The site to be covered on this target, a YafQ family type II toxin from Verrucomicrobiota, mixes oily helix surface with charged side chains and an exposed stretch of strand backbone. A binder has to bury the first without stranding the polar groups around it. All the structures and binding outcomes described here are computed, and none is measured.

Target sequence: MRRLVRTSQFKRDFKKRILIAADEVALADVLDRLVAGAPFEPRHRDHSVKGTRDRIRDCHVKSDLVLLYQIEGDIVILRRLGTHSDLFE

Starting binder, an 81-residue miniprotein: MDIDEIDEFVRYFRIFIKQYKRLKQERDRVKREKGGSEEYQELERRLERFEDLMGMFRAAIKSGDGNEVRKLAILFYLFID

This is the structural model for those sequences.
């Protein structure tokens, strides 16, 4: 099982974005899968972010809620949380 | 849940409750000094999220759903500083 670690930016992203309960449940499901090493579903559209050397991955928690994360050994590093516009534009 | 998961949950829950109590004290202070301010309103919104999460936890315990309890432990972790 992997452990979760949050970056300072992820903590700020999470606090700034006051999630509704359904988004929180969806985020918890994604994080539980990452901890357990369980597969994602097609709707998560999990993929690598091009142009980075840190092997950052993009997971769609919901259609307009994106988690950027990275796996380093047994640690899942939570990097960013937000809309695609917030994170890429 | 195994014993390691229970220990981790208790740890996060204790931190979460401690932060909730501190946030309530801060809200009461700011209400007295700056009632109606954006700072006060933001503290109230944050407290509402803590209270909603505790309600979700109580519901999950009542239902006996171990998978939901594990997911709520993750949420407690996300809410603590």
């Amino acid at each position: 099982m992997r452990r979760l670690v949050r970056t300072s930016q992820f903590k700020r992203d999470f606090k700034k974005r006051i999630l509704i309960a359904a988004d929180e449940v969806a985020l918890a499901d994604v994080l539980d899968r990452l901890v357990a090493g369980a597969p994602f579903e097609p709707r998560h559209r999990d993929h690598s972010v091009k142009g980075t050397r840190d092997r950052i991955r993009d997971c769609h928690v919901k259609s307009d809620l994106v988690l950027l994360y990275q796996i380093e050994g047994d640690i899942v590093i939570l990097r960013r949380l937000g809309t695609h516009s917030d994170l890429f534009e | 849940m195994d014993i390691d998961e229970i220990d981790e949950f208790v740890r996060y829950f204790r931190i979460f409750i401690k932060q909730y109590k501190r946030l309530k004290q801060e809200r009461d202070r700011v209400k007295r000094e700056k009632g109606g301010s954006e700072e006060y309103q933001e503290l109230e919104r944050r407290l509402e999220r803590f209270e909603d999460l505790m309600g979700m936890f109580r519901a999950a315990i009542k239902s006996g759903d171990g998978n939901e309890v594990r997911k709520l432990a993750i949420l407690f972790y996300l809410f603590i500083d």

The binder initially docks mainly through its third helix. Its Ile74, Leu75, Leu78 and Phe79 lie against the target's helices, Tyr77 meets the strand, and Arg70 and Lys71 pair with target aspartates. Every change below is made to the binder and judged against the working design, the best one so far.

## Trial 1

Arginine 70 to leucine, leucine 78 to asparagine and phenylalanine 79 to leucine make the modelled interaction much weaker, and the starting design stays. No reliable pose emerges. Leu78 had nestled among target Phe10, Phe14, Leu27 and Leu31, where a polar amide is probably unwelcome, though the other two changes may share the blame.

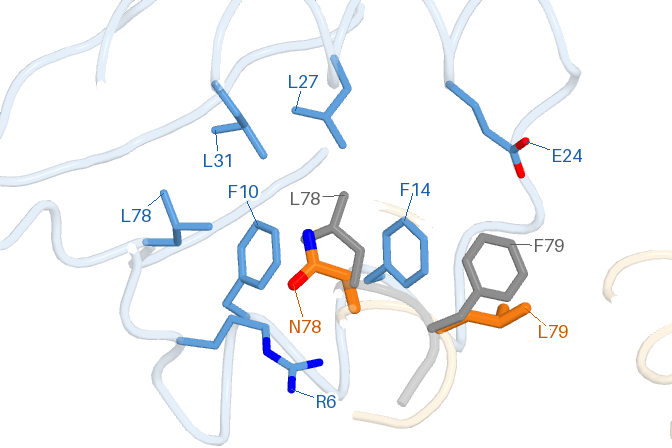
Leucine 78 to asparagine and phenylalanine 79 to leucine, overlaid on the earlier pose near target Phe10, Phe14 and Leu31, with old side chains gray, new ones orange and target residues blue. The close-ups each come from a single predicted structure, whose polar contacts are dashed; only those that persist from model to model count as bonds in the text.

## Trial 2

With arginine 70 to leucine and leucine 75 to isoleucine, the binder underperforms in silico, and both are dropped. Ile75 still rests on target Glu24 and Ala28, whereas Leu70 gives up the salt bridge to target Asp32 and finds no lasting replacement. That lost pairing is the likelier cost.

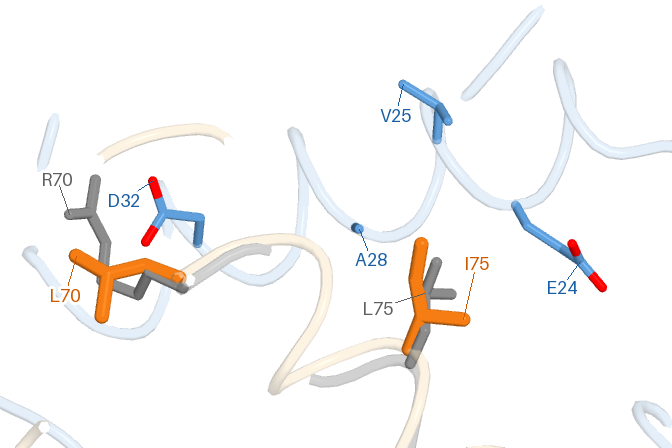
Leucine 75 to isoleucine and arginine 70 to leucine, beside target Glu24, Ala28 and Asp32.

## Trial 3

Glutamate 8 to tyrosine and aspartate 81 to proline strengthen the modelled interaction, giving a new working design. On the first helix, previously unengaged position 8 now lies against target Met1 and Arg3 and hydrogen-bonds to the backbone of target Leu4. The terminal proline trades a salt bridge with target Lys15 for a backbone hydrogen bond to target Arg6. Either could help by fastening the binder along the strand.

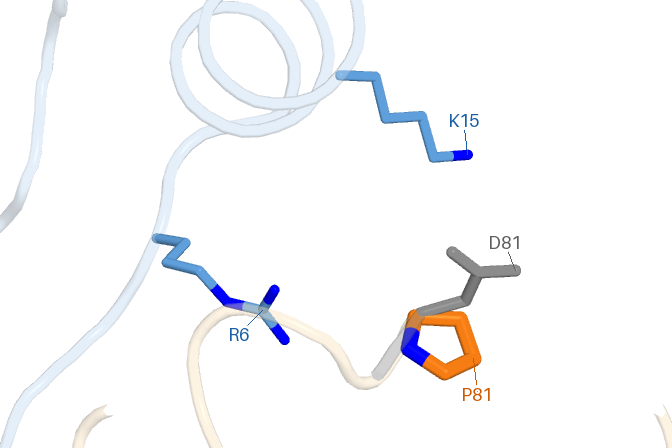
Aspartate 81 to proline, with target Arg6 and Lys15.

## Trial 4

Aspartate 4 to glutamate and arginine 11 to tyrosine leave the binder far less likely to bind, by the model, and are rejected. Neither first-helix position steadily touches the target, before or after. Binder Arg49 slips off target Ala21 and Pro81 loses its bond to target Arg6, but the contacts do not reveal why.

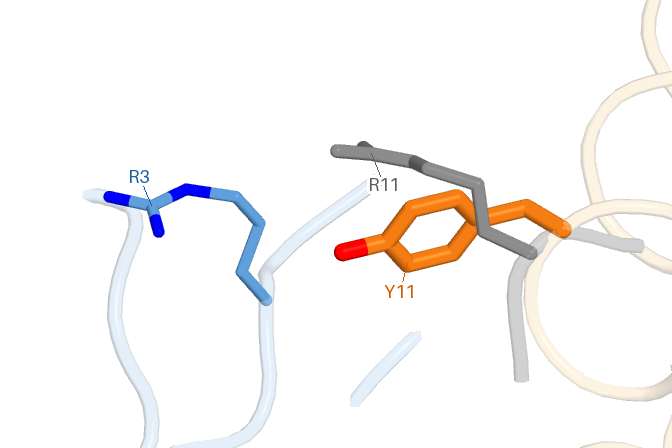
Arginine 11 to tyrosine, with target Arg3.

## Trial 5

Isoleucine 74 to tyrosine, together with tyrosine 77 to glutamine, weakens the modelled interaction sharply, so neither is kept. The pose shifts. Tyr74 reaches target Val35 but leaves Ala28, while Gln77 retains some hydrogen bonding without the old ring's packing against target Leu4 and Arg6. Extra bulk at one position and lost cover at the other may both disturb the fit.

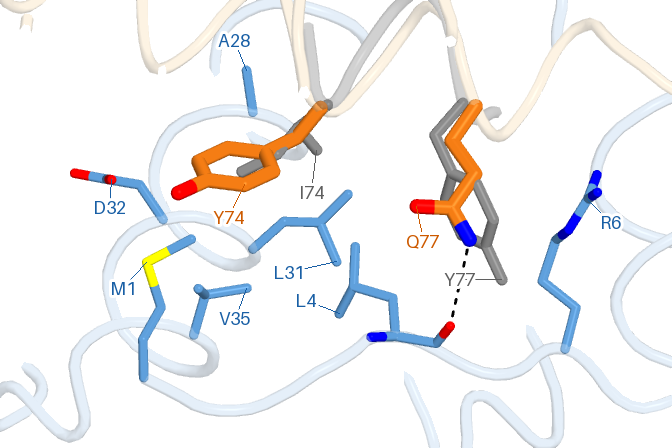
Isoleucine 74 to tyrosine and tyrosine 77 to glutamine, among target Leu4, Arg6, Leu31 and Val35.

## Trial 6

A variant with aspartate 4 to glutamate, glutamate 42 to asparagine and asparagine 67 to arginine outperforms in silico and becomes the working design. Only Arg67 gains direct contacts, reaching from the third helix to form salt bridges with target Asp29 and Asp32. Its long, branched cation suits this acidic pair and plausibly drives the gain, despite the positive target Arg33 nearby.

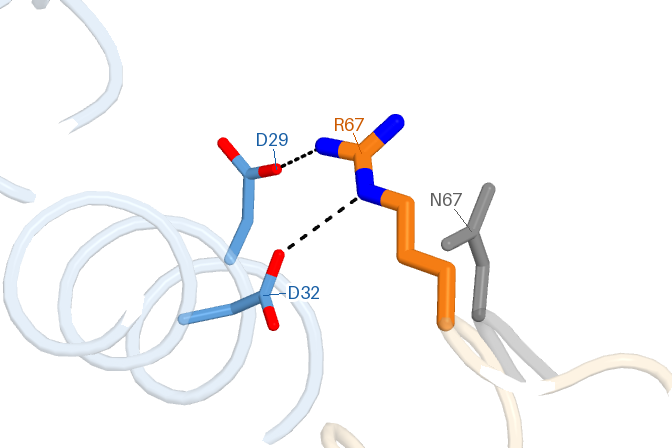
Asparagine 67 to arginine, facing target Asp29 and Asp32.

## Trial 7

Glutamate 5 to isoleucine, leucine 75 to alanine and leucine 78 to glutamate make binding much less likely, by the model, and are discarded. The complex cannot be placed with confidence. Burying a carboxylate in Leu78's hydrophobic pocket should be expensive, although shortening residue 75 and replacing Glu5, which touched target Met1, could also matter.

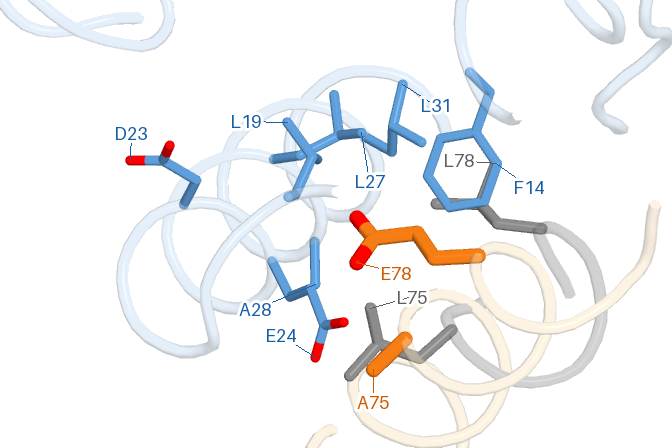
Leucine 78 to glutamate and leucine 75 to alanine, overlaid on the earlier pose near target Phe14, Leu27, Ala28 and Leu31.

## Trial 8

After glutamate 5 to arginine and isoleucine 80 to threonine, the modelled interaction gets weaker, and the working design stands. In the binder's tail, Thr80 keeps the backbone bond to target Arg6 and adds another hydrogen bond to it. Arg5, however, loses touch with target Met1. Evidently an extra hydrogen bond does not guarantee a net gain.

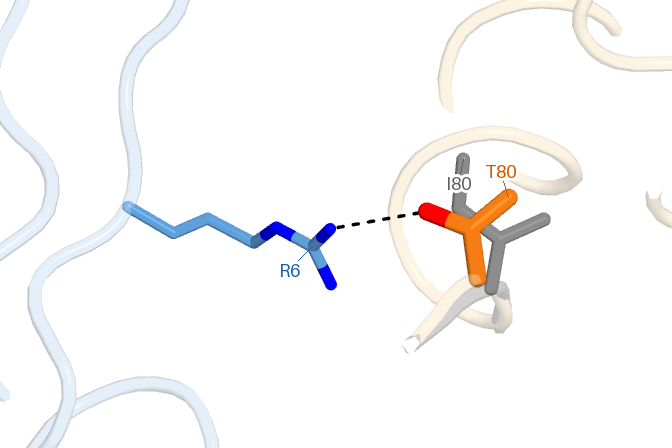
Isoleucine 80 to threonine, next to target Arg6.

## Trial 9

Arginine 67 to lysine, isoleucine 74 to methionine and isoleucine 80 to tyrosine underperform badly in silico and are set aside. The changes fall on residues that held the target's aspartates, its Leu4 and Leu31, and its Arg6, respectively. Without a dependable pose, there is no telling which matters most.

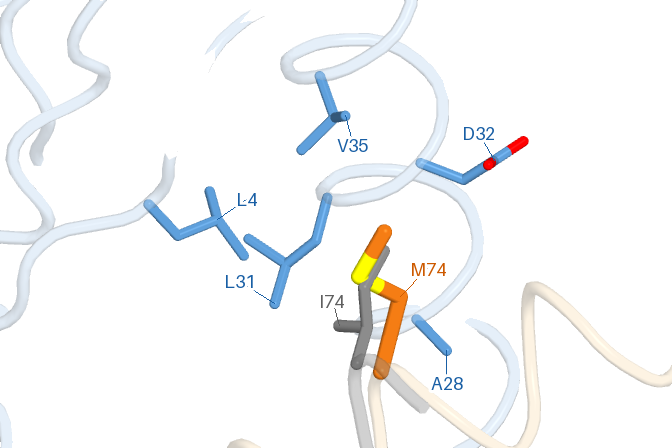
Isoleucine 74 to methionine, near target Leu4, Ala28, Leu31 and Asp32.

## Trial 10

Arginine 70 to methionine and isoleucine 74 to methionine yield a much weaker modelled interaction, and neither carries forward. Met74 covers roughly the old surface, but Met70 only grazes target Met1 and Asp32, forfeiting the salt bridge. Binder Arg67 also releases target Asp29, and Leu78 loses its backbone bond to target Arg6. Flexible, nonpolar side chains may anchor this helix poorly.

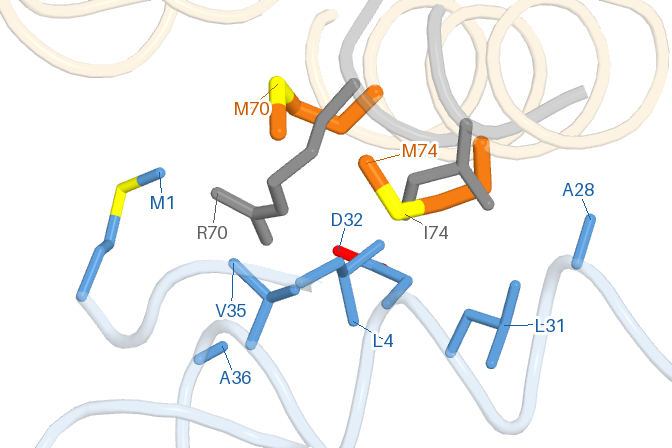
Isoleucine 74 to methionine and arginine 70 to methionine, with target Met1, Leu4, Leu31 and Asp32.

## Trial 11

The combination of phenylalanine 9 to arginine, arginine 49 to histidine and arginine 70 to lysine is far less likely to bind, by the model, and is abandoned. Lys70 preserves the salt bridge to target Asp32, so suspicion falls elsewhere. Arg9 leaves target Met1, and on the second helix the shorter, mostly neutral His49 only brushes target Ala21 and Glu24, losing the salt bridge to the latter.

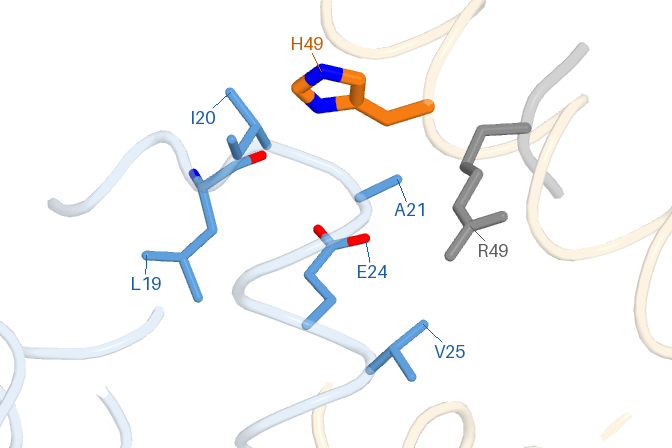
Arginine 49 to histidine, beside target Ala21 and Glu24.

## Trial 12

Isoleucine 74 to leucine and isoleucine 80 to threonine underperform in silico, leaving the working design unchanged. Leu74 keeps the old contacts and adds target Val35, and Thr80 again makes its extra bond to target Arg6. Binder Lys71 loses its salt bridge to target Asp29, but otherwise the contacts offer little explanation.

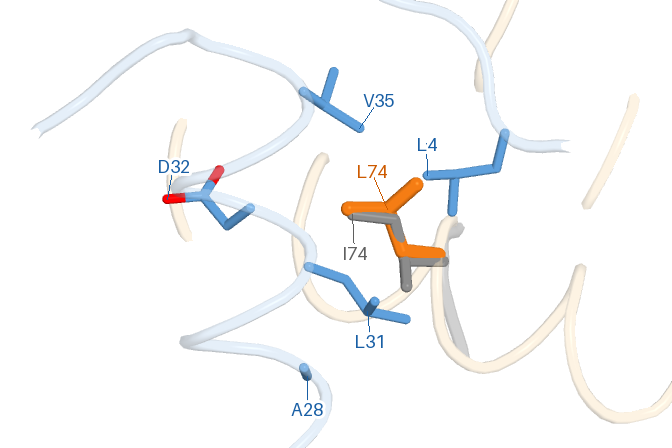
Isoleucine 74 to leucine, among target Leu4, Leu31, Asp32 and Val35.

## Trial 13

With arginine 70 to tryptophan and lysine 71 to arginine, the modelled interaction is essentially unchanged, and the pair is not adopted. Trp70 lies against target Met1 and hydrogen-bonds to Asp32, suggesting that a neutral donor can stand in for the charge. Arg71 adds packing on target Ala28. These gains may be offset by the salt bridges lost at binder positions 49, 67, 70 and 71.

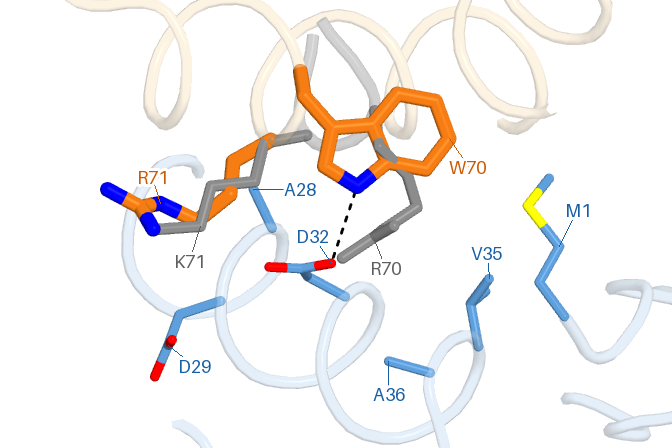
Lysine 71 to arginine and arginine 70 to tryptophan, with target Met1, Ala28, Asp29 and Asp32.

## Trial 14

Leucine 53 to tyrosine and leucine 75 to isoleucine make the binder more likely to bind, by the model, and both enter the working design. From the second helix, Tyr53 reaches target Glu24 as leucine did not, packing against it and forming a hydrogen bond. Ile75 withdraws from that glutamate but stays on target Ala28. Binder Arg49 also gains target Ile20 and the backbone of Leu19. The tyrosine hydroxyl looks a natural partner for the carboxylate, though the two changes may cooperate.

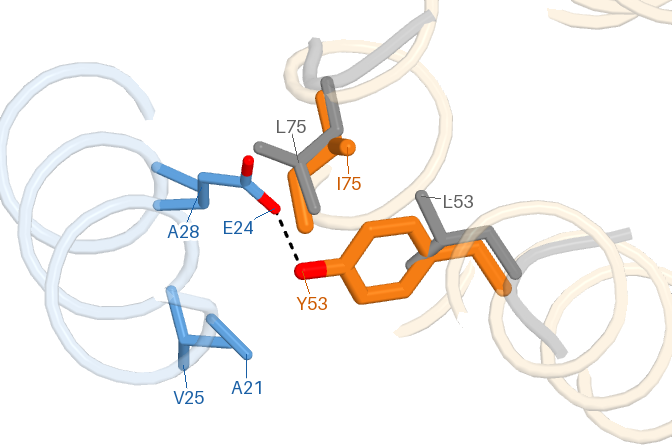
Leucine 75 to isoleucine and leucine 53 to tyrosine, around target Glu24 and Ala28.

## Trial 15

Arginine 67 to lysine and leucine 78 to isoleucine weaken the modelled interaction and are not retained. Lys67 holds neither target aspartate, despite its charge. Ile78 still touches target Phe14 and Leu27 but loses Phe10, Leu31 and the backbone bond to Arg6. Shape seems to count at both positions, beyond charge or hydrophobicity.

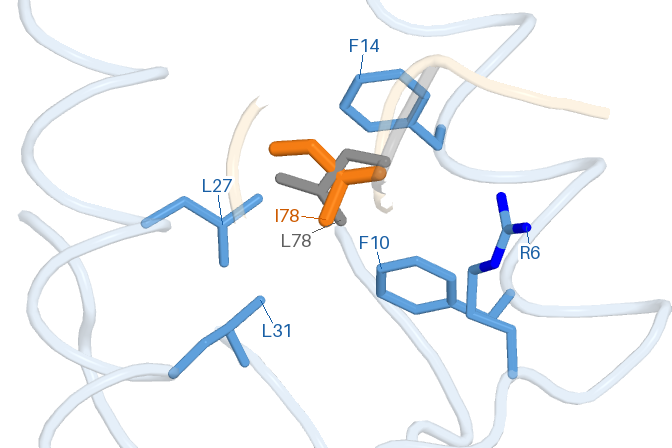
Leucine 78 to isoleucine, among target Arg6, Phe10, Phe14, Leu27 and Leu31.

## Trial 16

Arginine 11 to tyrosine, lysine 24 to leucine and isoleucine 74 to histidine together underperform in silico, so the working design remains. The two first-helix positions stay clear of the target. His74 exchanges target Leu4 for Val35, and binder Lys71 comes away from target Asp29 and Asp32. A polar ring may fit this largely oily spot less well than isoleucine.

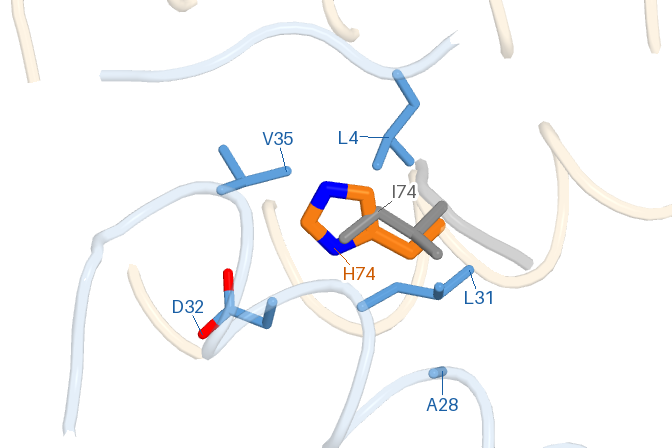
Isoleucine 74 to histidine, near target Leu4, Leu31, Asp32 and Val35.

## What the target asks of a binder

The best design comes from trial 14 and carries the changes of trials 3 and 6. It far outperforms the start in silico, with a confidently predicted interface.

Final binder: MDIEEIDYFVRYFRIFIKQYKRLKQERDRVKREKGGSEEYQNLERRLERFEDYMGMFRAAIKSGDGREVRKLAIIFYLFIP

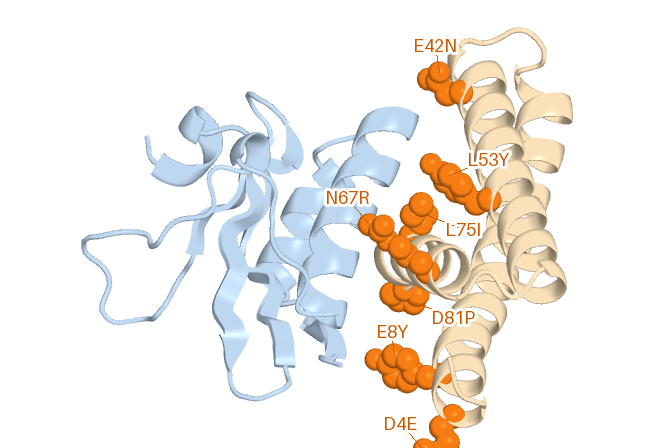
The final complex, with the target pale blue, the binder pale orange and the side chains that differ from the start as orange spheres.

The predictions favor a hydrophobic center on the binder's third helix: leucine at 78 in the target's Phe10, Phe14, Leu27 and Leu31 pocket, isoleucine at 74 against target Leu4 and Leu31, and an aliphatic residue at 75 over target Ala28. Binder Phe79 covers target Phe14, while Tyr77 and the backbone through Pro81 secure the strand around target Arg6.

At the rim, they favor partners for the target's acids: binder Arg67 for Asp29 and Asp32, a cation or hydrogen-bond donor at 70 for Asp32, and Arg49 with Tyr53 for Glu24.

Polar residues or isoleucine at 78, substitutes for Ile74, lysine at 67, and leucine or methionine at 70 appear only in variants predicted to bind less well, and seem best avoided. Because every trial combines changes, each of these preferences remains an inference.